The target is a LytTR family transcriptional regulator DNA-binding domain-containing protein from Phocaeicola plebeius.

Target sequence: MGNLRVLHSNHIGYFKYISTKKSWEIALTDGSFVRLKGNLRAKNLCAYNDRFIQIHQSYIINIQYLCMIQNNHCIMYPPFHHIYELCISQKYKRELTAYFYQF

Starting minibinder: QELEIELEFPVDEDTFYEIEIRISPDGRTITIYVDEISGGERQRYVFLVDFDEDGDEAEAYLLVDDGVDEEILEVIIEVVEVLLELLEEEEEQ

A model of the two together, with the target as the first chain:
Amino acid sequence: MGNLRVLHSNHIGYFKYISTKKSWEIALTDGSFVRLKGNLRAKNLCAYNDRFIQIHQSYIINIQYLCMIQNNHCIMYPPFHHIYELCISQKYKRELTAYFYQF
Amino acid sequence: QELEIELEFPVDEDTFYEIEIRISPDGRTITIYVDEISGGERQRYVFLVDFDEDGDEAEAYLLVDDGVDEEILEVIIEVVEVLLELLEEEEEQ
């Protein structure tokens, strides 16, 4: 018998793909991480909530926490303000530019 | 092949829910679409379930939007718990 944990979208800061594990990992607002061991793909993660935007083949961010874009990196509000790895790849840059200009 | 389950149930004179459950072929991903239909308006909620079977105990994560109604969430939690029990029984075979 297993356990069910409910994860609310406003407590999710970003997703990181862990290639050695072939799975996505969730960074939560409480500083913890959860690894999704199923076959959820970026398409699934982005479809369930329109605030989740893929910026890199390995990163999906919650734009609720997006503070600014600087030097092709997403700089996030606390508690994610010390995360320096959220880089934007060229494949996804066009989509972010369109979204960003809507603000 | 993806497994699909469709359910409908009324809440009141003008409101009913349509629920579609899609289970991935490997049984590790469940997508639940809940359409609330009220007065000709349709509002869709999407829930994702990630089922981990590799450890000593099965664990599941239910990803929910922060705007979902608590009553809807309670129903979805019960549905997910039943689905997980059924999926665990299939894994034992």

All structures and binding outcomes here come from computation, and none has been measured.

The first design combines T29→F, E57→L, L62→F and L63→V, and is expected to be a much weaker binder than the start. In the starting complex, the binder's fifth strand pairs with the target's N-terminal strand. Binder L62 makes backbone hydrogen bonds to target R5 and L7 and touches V6, while its neighbour L63 rests against target L7 and Y48. Binder T29 meets target L40, and E57 only grazes the target's N-terminus. The variant cannot be placed reliably. Resizing both leucines may upset the paired strands, but no replacement can be singled out.

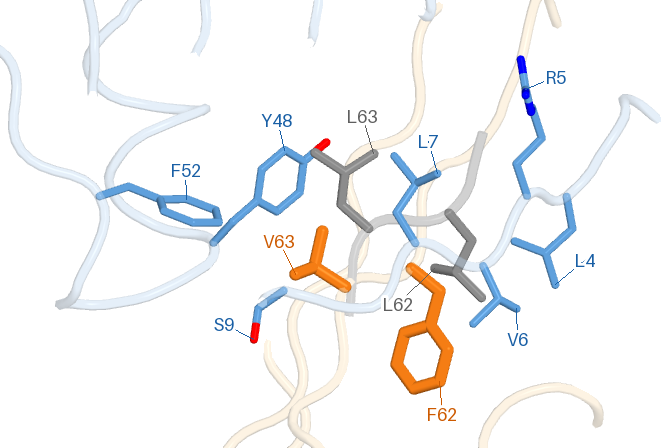
L62→F and L63→V near target R5, V6, L7 and Y48, with old side chains gray, new ones orange and target residues blue. Throughout, dashed lines are the polar contacts of just the one model drawn; the text follows the consensus of the predictions, so the two can differ.

L48→F, on the binder's fourth strand, is a predicted loss. The leucine fits against target N44, L45 and Y48. Phenylalanine keeps Y48 and reaches L40 but gives up N44 and L45, so a flat ring probably suits this helical surface less well than a branched chain.

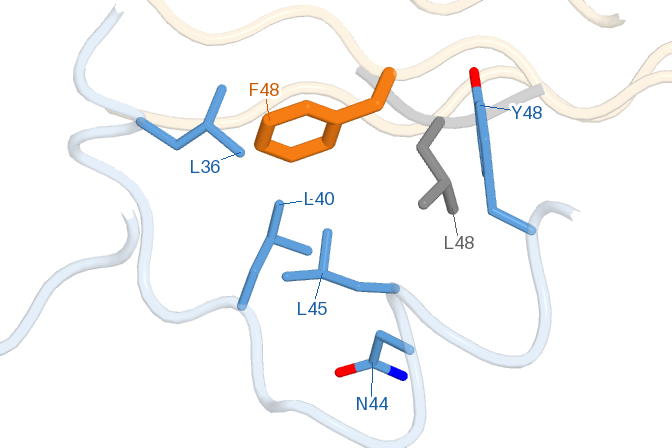
L48→F beside target L40, N44, L45 and Y48.

With D65→N, the design is a better predicted binder. In the loop after the fifth strand, the binder's aspartate only brushes target S9, Y48, N49 and R51. Asparagine settles against Y48 and N49 and hydrogen-bonds to both, including the backbone of Y48. The likely reason is that an amide can donate to a backbone carbonyl, which a carboxylate cannot. This design becomes the running best.

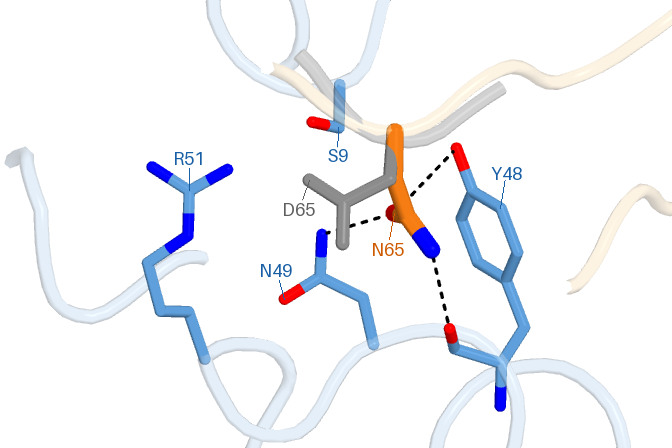
D65→N among target S9, Y48, N49 and R51.

Making L48→I, F51→L, L62→N and E88→D together brings a large predicted loss. Beforehand, binder L48 touches target Y48, F51 skims G38, helical E88 meets M1, and L62 lies against V6 within the strand pairing. No dependable pose emerges afterwards. Asparagine is polar and a poor strand former, making L62→N a plausible but unproven cause.

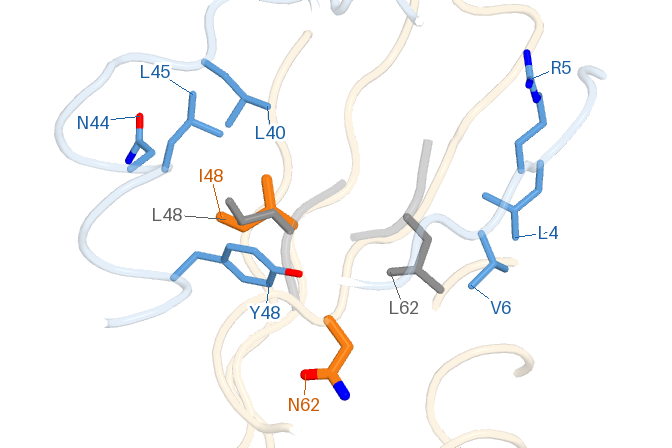
L62→N and L48→I, laid onto the earlier pose, near target R5, V6, L45 and Y48.

D50→S leaves predicted binding about the same. This fourth-strand aspartate contacts target L36 and L40 and hydrogen-bonds to the backbone of K37 and G38. Serine keeps only a faint hold there, while binder D54 picks up K37. Either that compensates or the original bonds contribute little. The running best keeps D50.

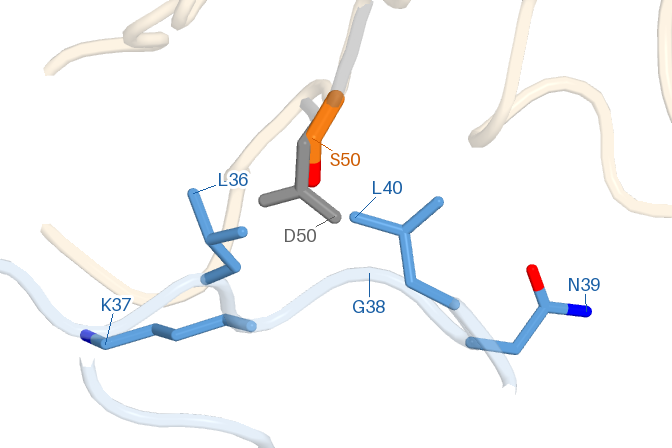
D50→S beside target L36, K37, G38 and L40.

A design carrying F51→E, Y61→D, V64→F and E85→Y is a far poorer predicted binder. In the running best, binder Y61 covers target R5, L7, V34 and L36, and V64 touches V6 while pairing with the backbone of L7 and S9. Binder F51 and E85 sit further out, by target G38 and M1. The new complex is too uncertain to read, though a short, charged aspartate would be an awkward substitute for a ring on a largely hydrophobic patch.

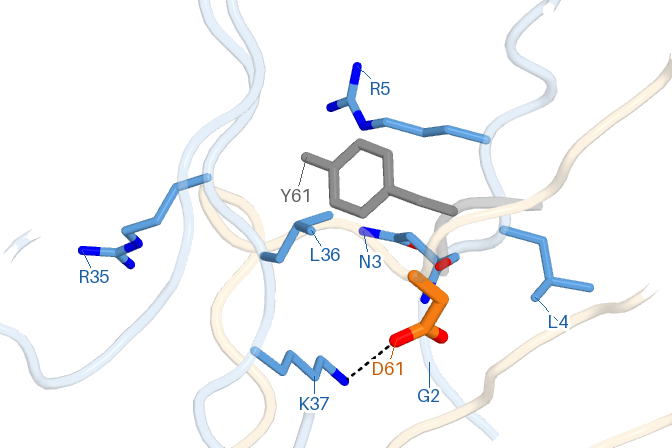
Y61→D near target R5, R35 and L36.

L62→P with D66→E is also expected to bind much more weakly. Binder L62 hydrogen-bonds through its backbone to target R5 and L7, and loop residue D66 bonds to S9 and N10 and forms a salt bridge with R51. The variant has no trustworthy pose. Proline lacks the backbone NH needed for strand pairing, so it is the natural suspect, whereas glutamate preserves the charge.

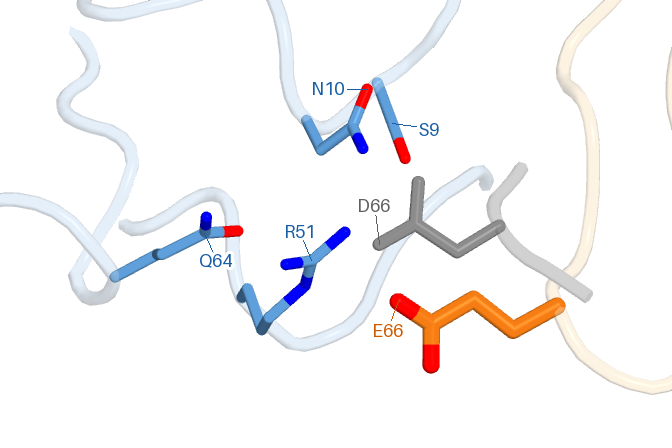
D66→E, laid onto the earlier pose, near target S9, N10 and R51.

R22→E and A58→Y together yield a predicted gain. On the binder's second strand, R22 has no persistent partner, but glutamate hydrogen-bonds to target N44, and the nearby binder residues P25 and D26 engage target N39 and G38. Removing a positive charge may also help against a face bearing K37 and R41. The tyrosine, on the fifth strand, only grazes target G2 and loses alanine's backbone pairing with N3. The salt bridge from binder D52 to target K37 and some hydrogen bonds to target Y48 also go. The credit cannot be divided, and both replacements enter the running best.

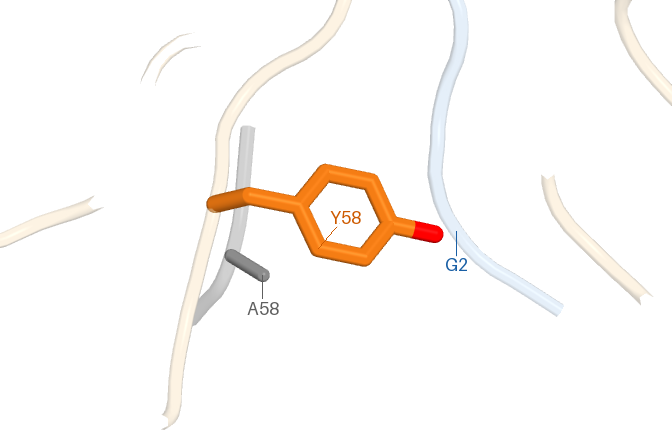
A58→Y beside target G2.

T31→D produces a large predicted loss. This third-strand threonine lightly touches target L40 and Y48, and aspartate just as lightly touches L40 and N44. Elsewhere, binder E22, P25 and D26 lose their contacts, although others form. The local contacts do not explain so large an effect, but trading a good strand former for a charge beside a leucine could be costly.

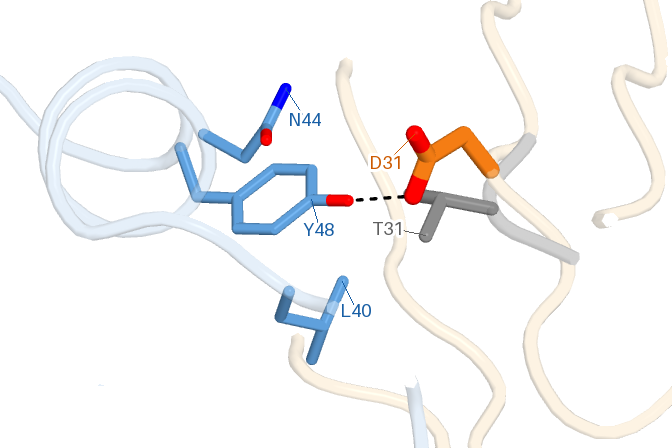
T31→D near target L40, N44 and Y48.

The design with Y61→I is expected to be a much weaker binder. From the middle of the paired strand, tyrosine spans target R5, L7, V34 and L36, while isoleucine reaches only L7 and V34. Binder L48 takes up L36 and L40, but E22, P25 and D26 let go of the target. Hydrophobicity alone seems insufficient here without the ring's breadth.

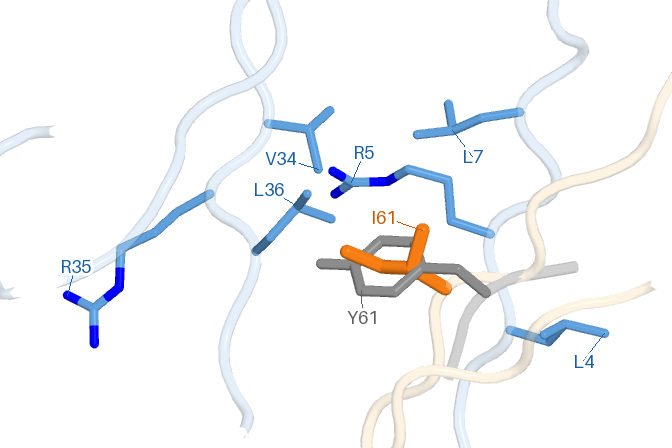
Y61→I against target R5, L7, V34 and L36.

Combining E22→N, D50→W, D52→W and N65→S gives a far poorer predicted binder. Asparagine loses binder E22's hydrogen bond to target N44. Serine gives up binder N65's bonds to target S9 and N49, making a backbone bond to Y48 instead. The tryptophans do find surface, binder W50 on target L36 and L40 and binder W52 on K37, but D50's bonds to the backbone of that target loop disappear. The added bulk apparently fails to repay the polar contacts lost.

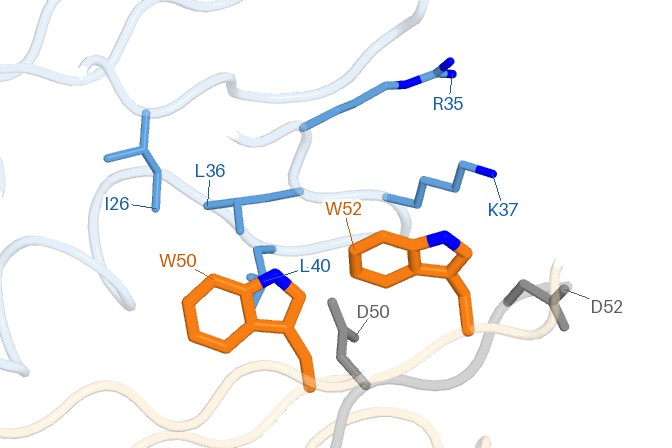
D50→W and D52→W near target L36, K37 and L40, with the old binder laid onto the new pose.

I77→Y, in the binder's helix, is a predicted loss. Isoleucine touches target V6 on the paired strand. Tyrosine moves over to L4, which binder V80 no longer reaches, and the salt bridge from binder D66 to target R51 opens. The ring may be too large for the space between helix and strand.

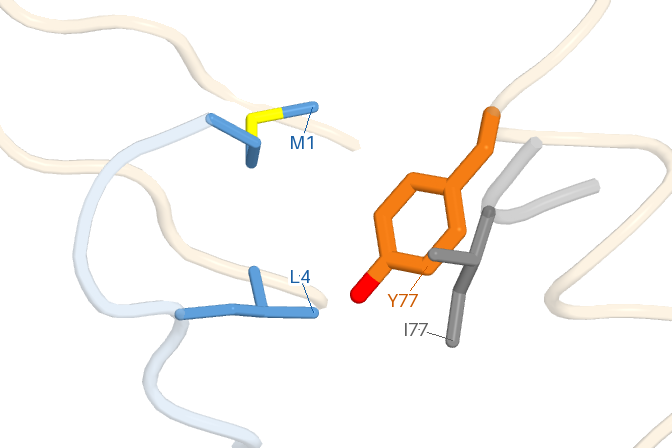
I77→Y near target M1 and L4, with the old binder laid onto the new pose.

Introducing Y33→W, R44→W, E81→N and E85→N makes a poorer predicted binder. On the binder's third and fourth strands, Y33 and R44 flank target Y48 and hydrogen-bond to the backbone of N44 and A47, respectively. Both bonds go, although binder W33 lies against target A47 and Y48, and W44 bonds to the backbone of Y48. In the helix, binder position 81 stays marginal and position 85 loses target M1. Poorer hydrogen bonding could explain the result, as could asparagines destabilizing the helix.

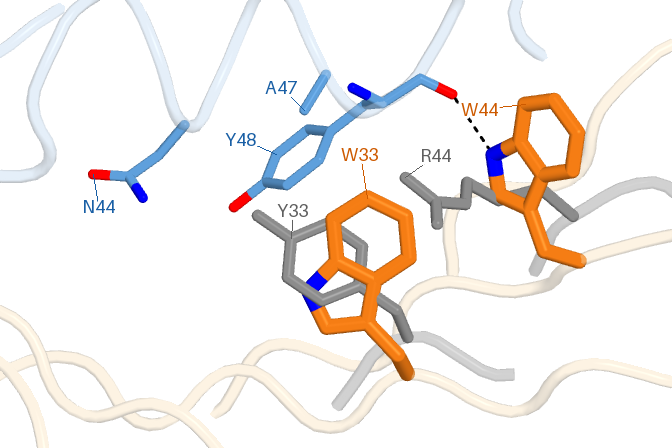
Y33→W and R44→W beside target N44, A47 and Y48.

The design with P10→Q, R44→K, V46→I and D66→E is expected to be a stronger binder. Binder position 10, on the first strand, stays clear of the target, and lysine preserves arginine's contacts with target A47 and Y48. On the fourth strand, isoleucine adds target L40 to valine's contact with Y48. Glutamate keeps the R51 salt bridge and also touches N10. Binder Y33 gains target L40 and a hydrogen bond to N44, while E22, P25 and D26 lose their earlier contacts. Slightly longer side chains may fill the interface better, and removing proline may help the fold, but neither effect is isolated. The running best takes all these replacements. That D66→E is tolerated here also strengthens the case against the earlier proline at 62.

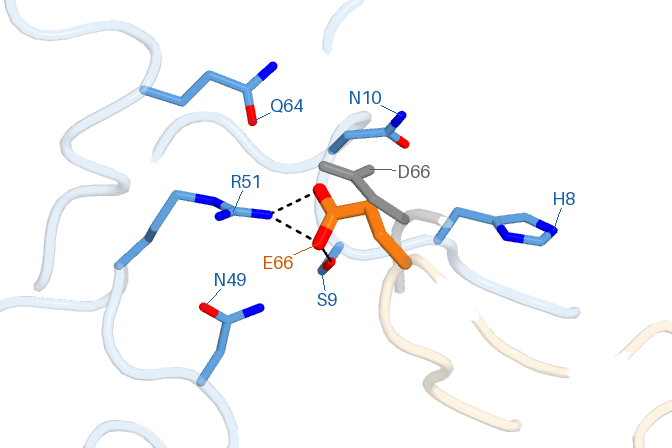
D66→E near target S9, N10 and R51.

Y61→I paired with I76→V results in a predicted loss. Binder position 76, in the helix, is away from the target with either residue. Isoleucine at 61 holds target L7 and L36 but misses R5 and V34, and binder D56 and Y58 lose their backbone pairing with target M1. Given its earlier showing, Y61→I is the likelier cause.

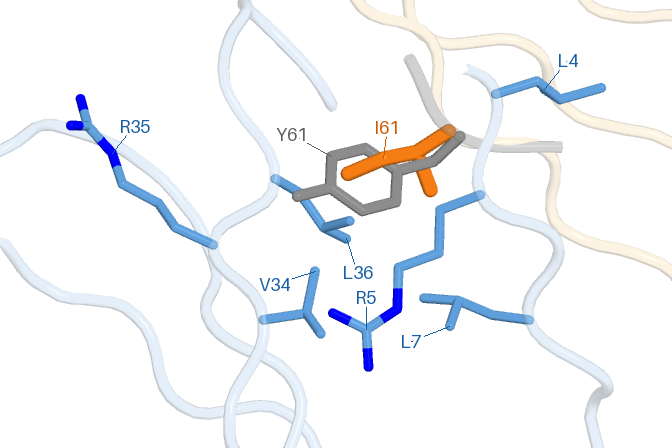
Y61→I near target R5, L7, V34 and L36.

With G27→E, binding is expected to be much weaker. Neither residue has a lasting target contact from this binder loop, yet binder E2 loses its salt bridge to target R41, K44 its bond to A47, and Y58 shifts its pairing from M1 to N3. Direct contacts offer no explanation. The turn may need backbone angles that glycine adopts most easily.

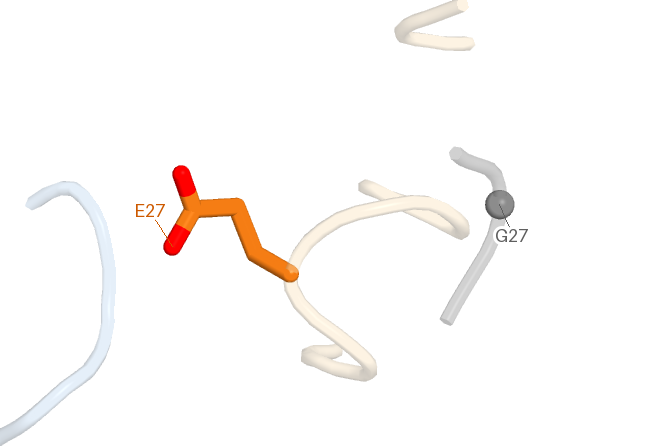
G27→E, with the old binder laid onto the new pose and no target residue close enough to draw.

T29→D, A60→Y, V64→M and E66→Q together amount to a large predicted loss. On the paired strand, binder Y60 and M64 keep the backbone bonds and touch more of the target, adding M1 to N3 and H8, respectively. However, aspartate loses threonine's contact with target G38, and glutamine exchanges the R51 salt bridge and N10 contact for a backbone bond to H8. The binder's pairing with target M1 also goes. Crowding and the altered charges could each contribute.

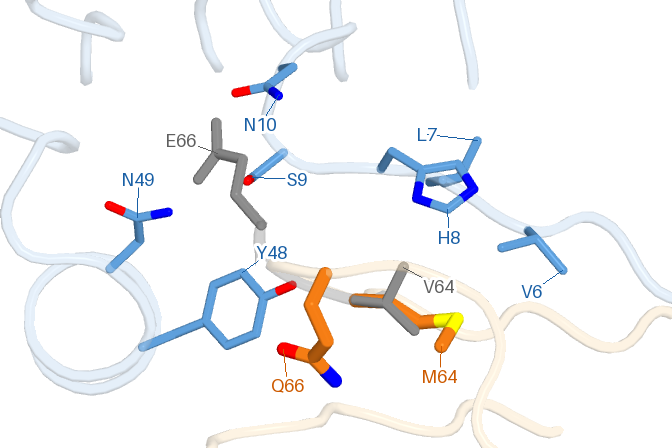
V64→M and E66→Q near target V6, H8, S9 and N10.

Y61→I alone, made on the current running best, is a poorer predicted binder. Isoleucine now reaches target L7, V34 and L36, but still not R5, and the pairing with M1 again comes apart. R5 is the contact missing from every isoleucine variant, which suggests that the ring matters partly because it can lie along the arginine.

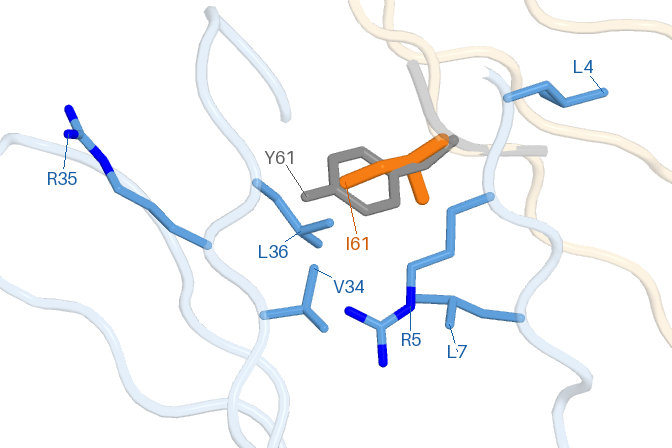
Y61→I beside target R5, L7, V34 and L36.

The best design overall carries P10→Q, R22→E, R44→K, V46→I, A58→Y, D65→N and D66→E. It is expected to be a much stronger binder than the start, and its interface is modelled with confidence.

Final sequence: QELEIELEFQVDEDTFYEIEIEISPDGRTITIYVDEISGGERQKYIFLVDFDEDGDEYEAYLLVNEGVDEEILEVIIEVVEVLLELLEEEEEQ

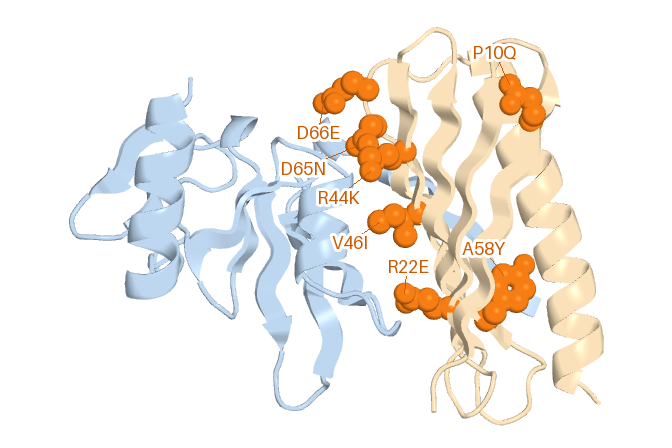
The whole final complex, with the target pale blue, the binder pale orange and side chains that differ from the start as orange spheres.

The predictions favor a binder that pairs a strand along target M1 to S9, using the backbone of binder positions 56, 58, 60, 62 and 64. That stretch does best with a broad aromatic, Y61, over target R5, L7, V34 and L36. Compact hydrophobic residues accompany it: binder A60, L62, V64, I77 and V80 against target L4 and V6, and L63 against L7 and Y48. Around target L40, N44 and Y48, the favored design uses binder Y33 and I46, with K44 reaching the backbone of A47.

At the edges, the predictions favor an amide at binder position 65 for target S9, Y48 and N49, and acids facing the target's basic residues: binder E66 for R51, E2 and E22 for R41, and D50 and E59 for K37, though position 50 tolerated serine. Single replacements argue against rings at binder positions 48 and 77, aspartate at 31, isoleucine at 61 and glutamate in place of G27. Combined replacements, less conclusively, warn against proline or short polar residues in the middle of the paired strand, and against adding bulk at the expense of hydrogen bonds and salt bridges.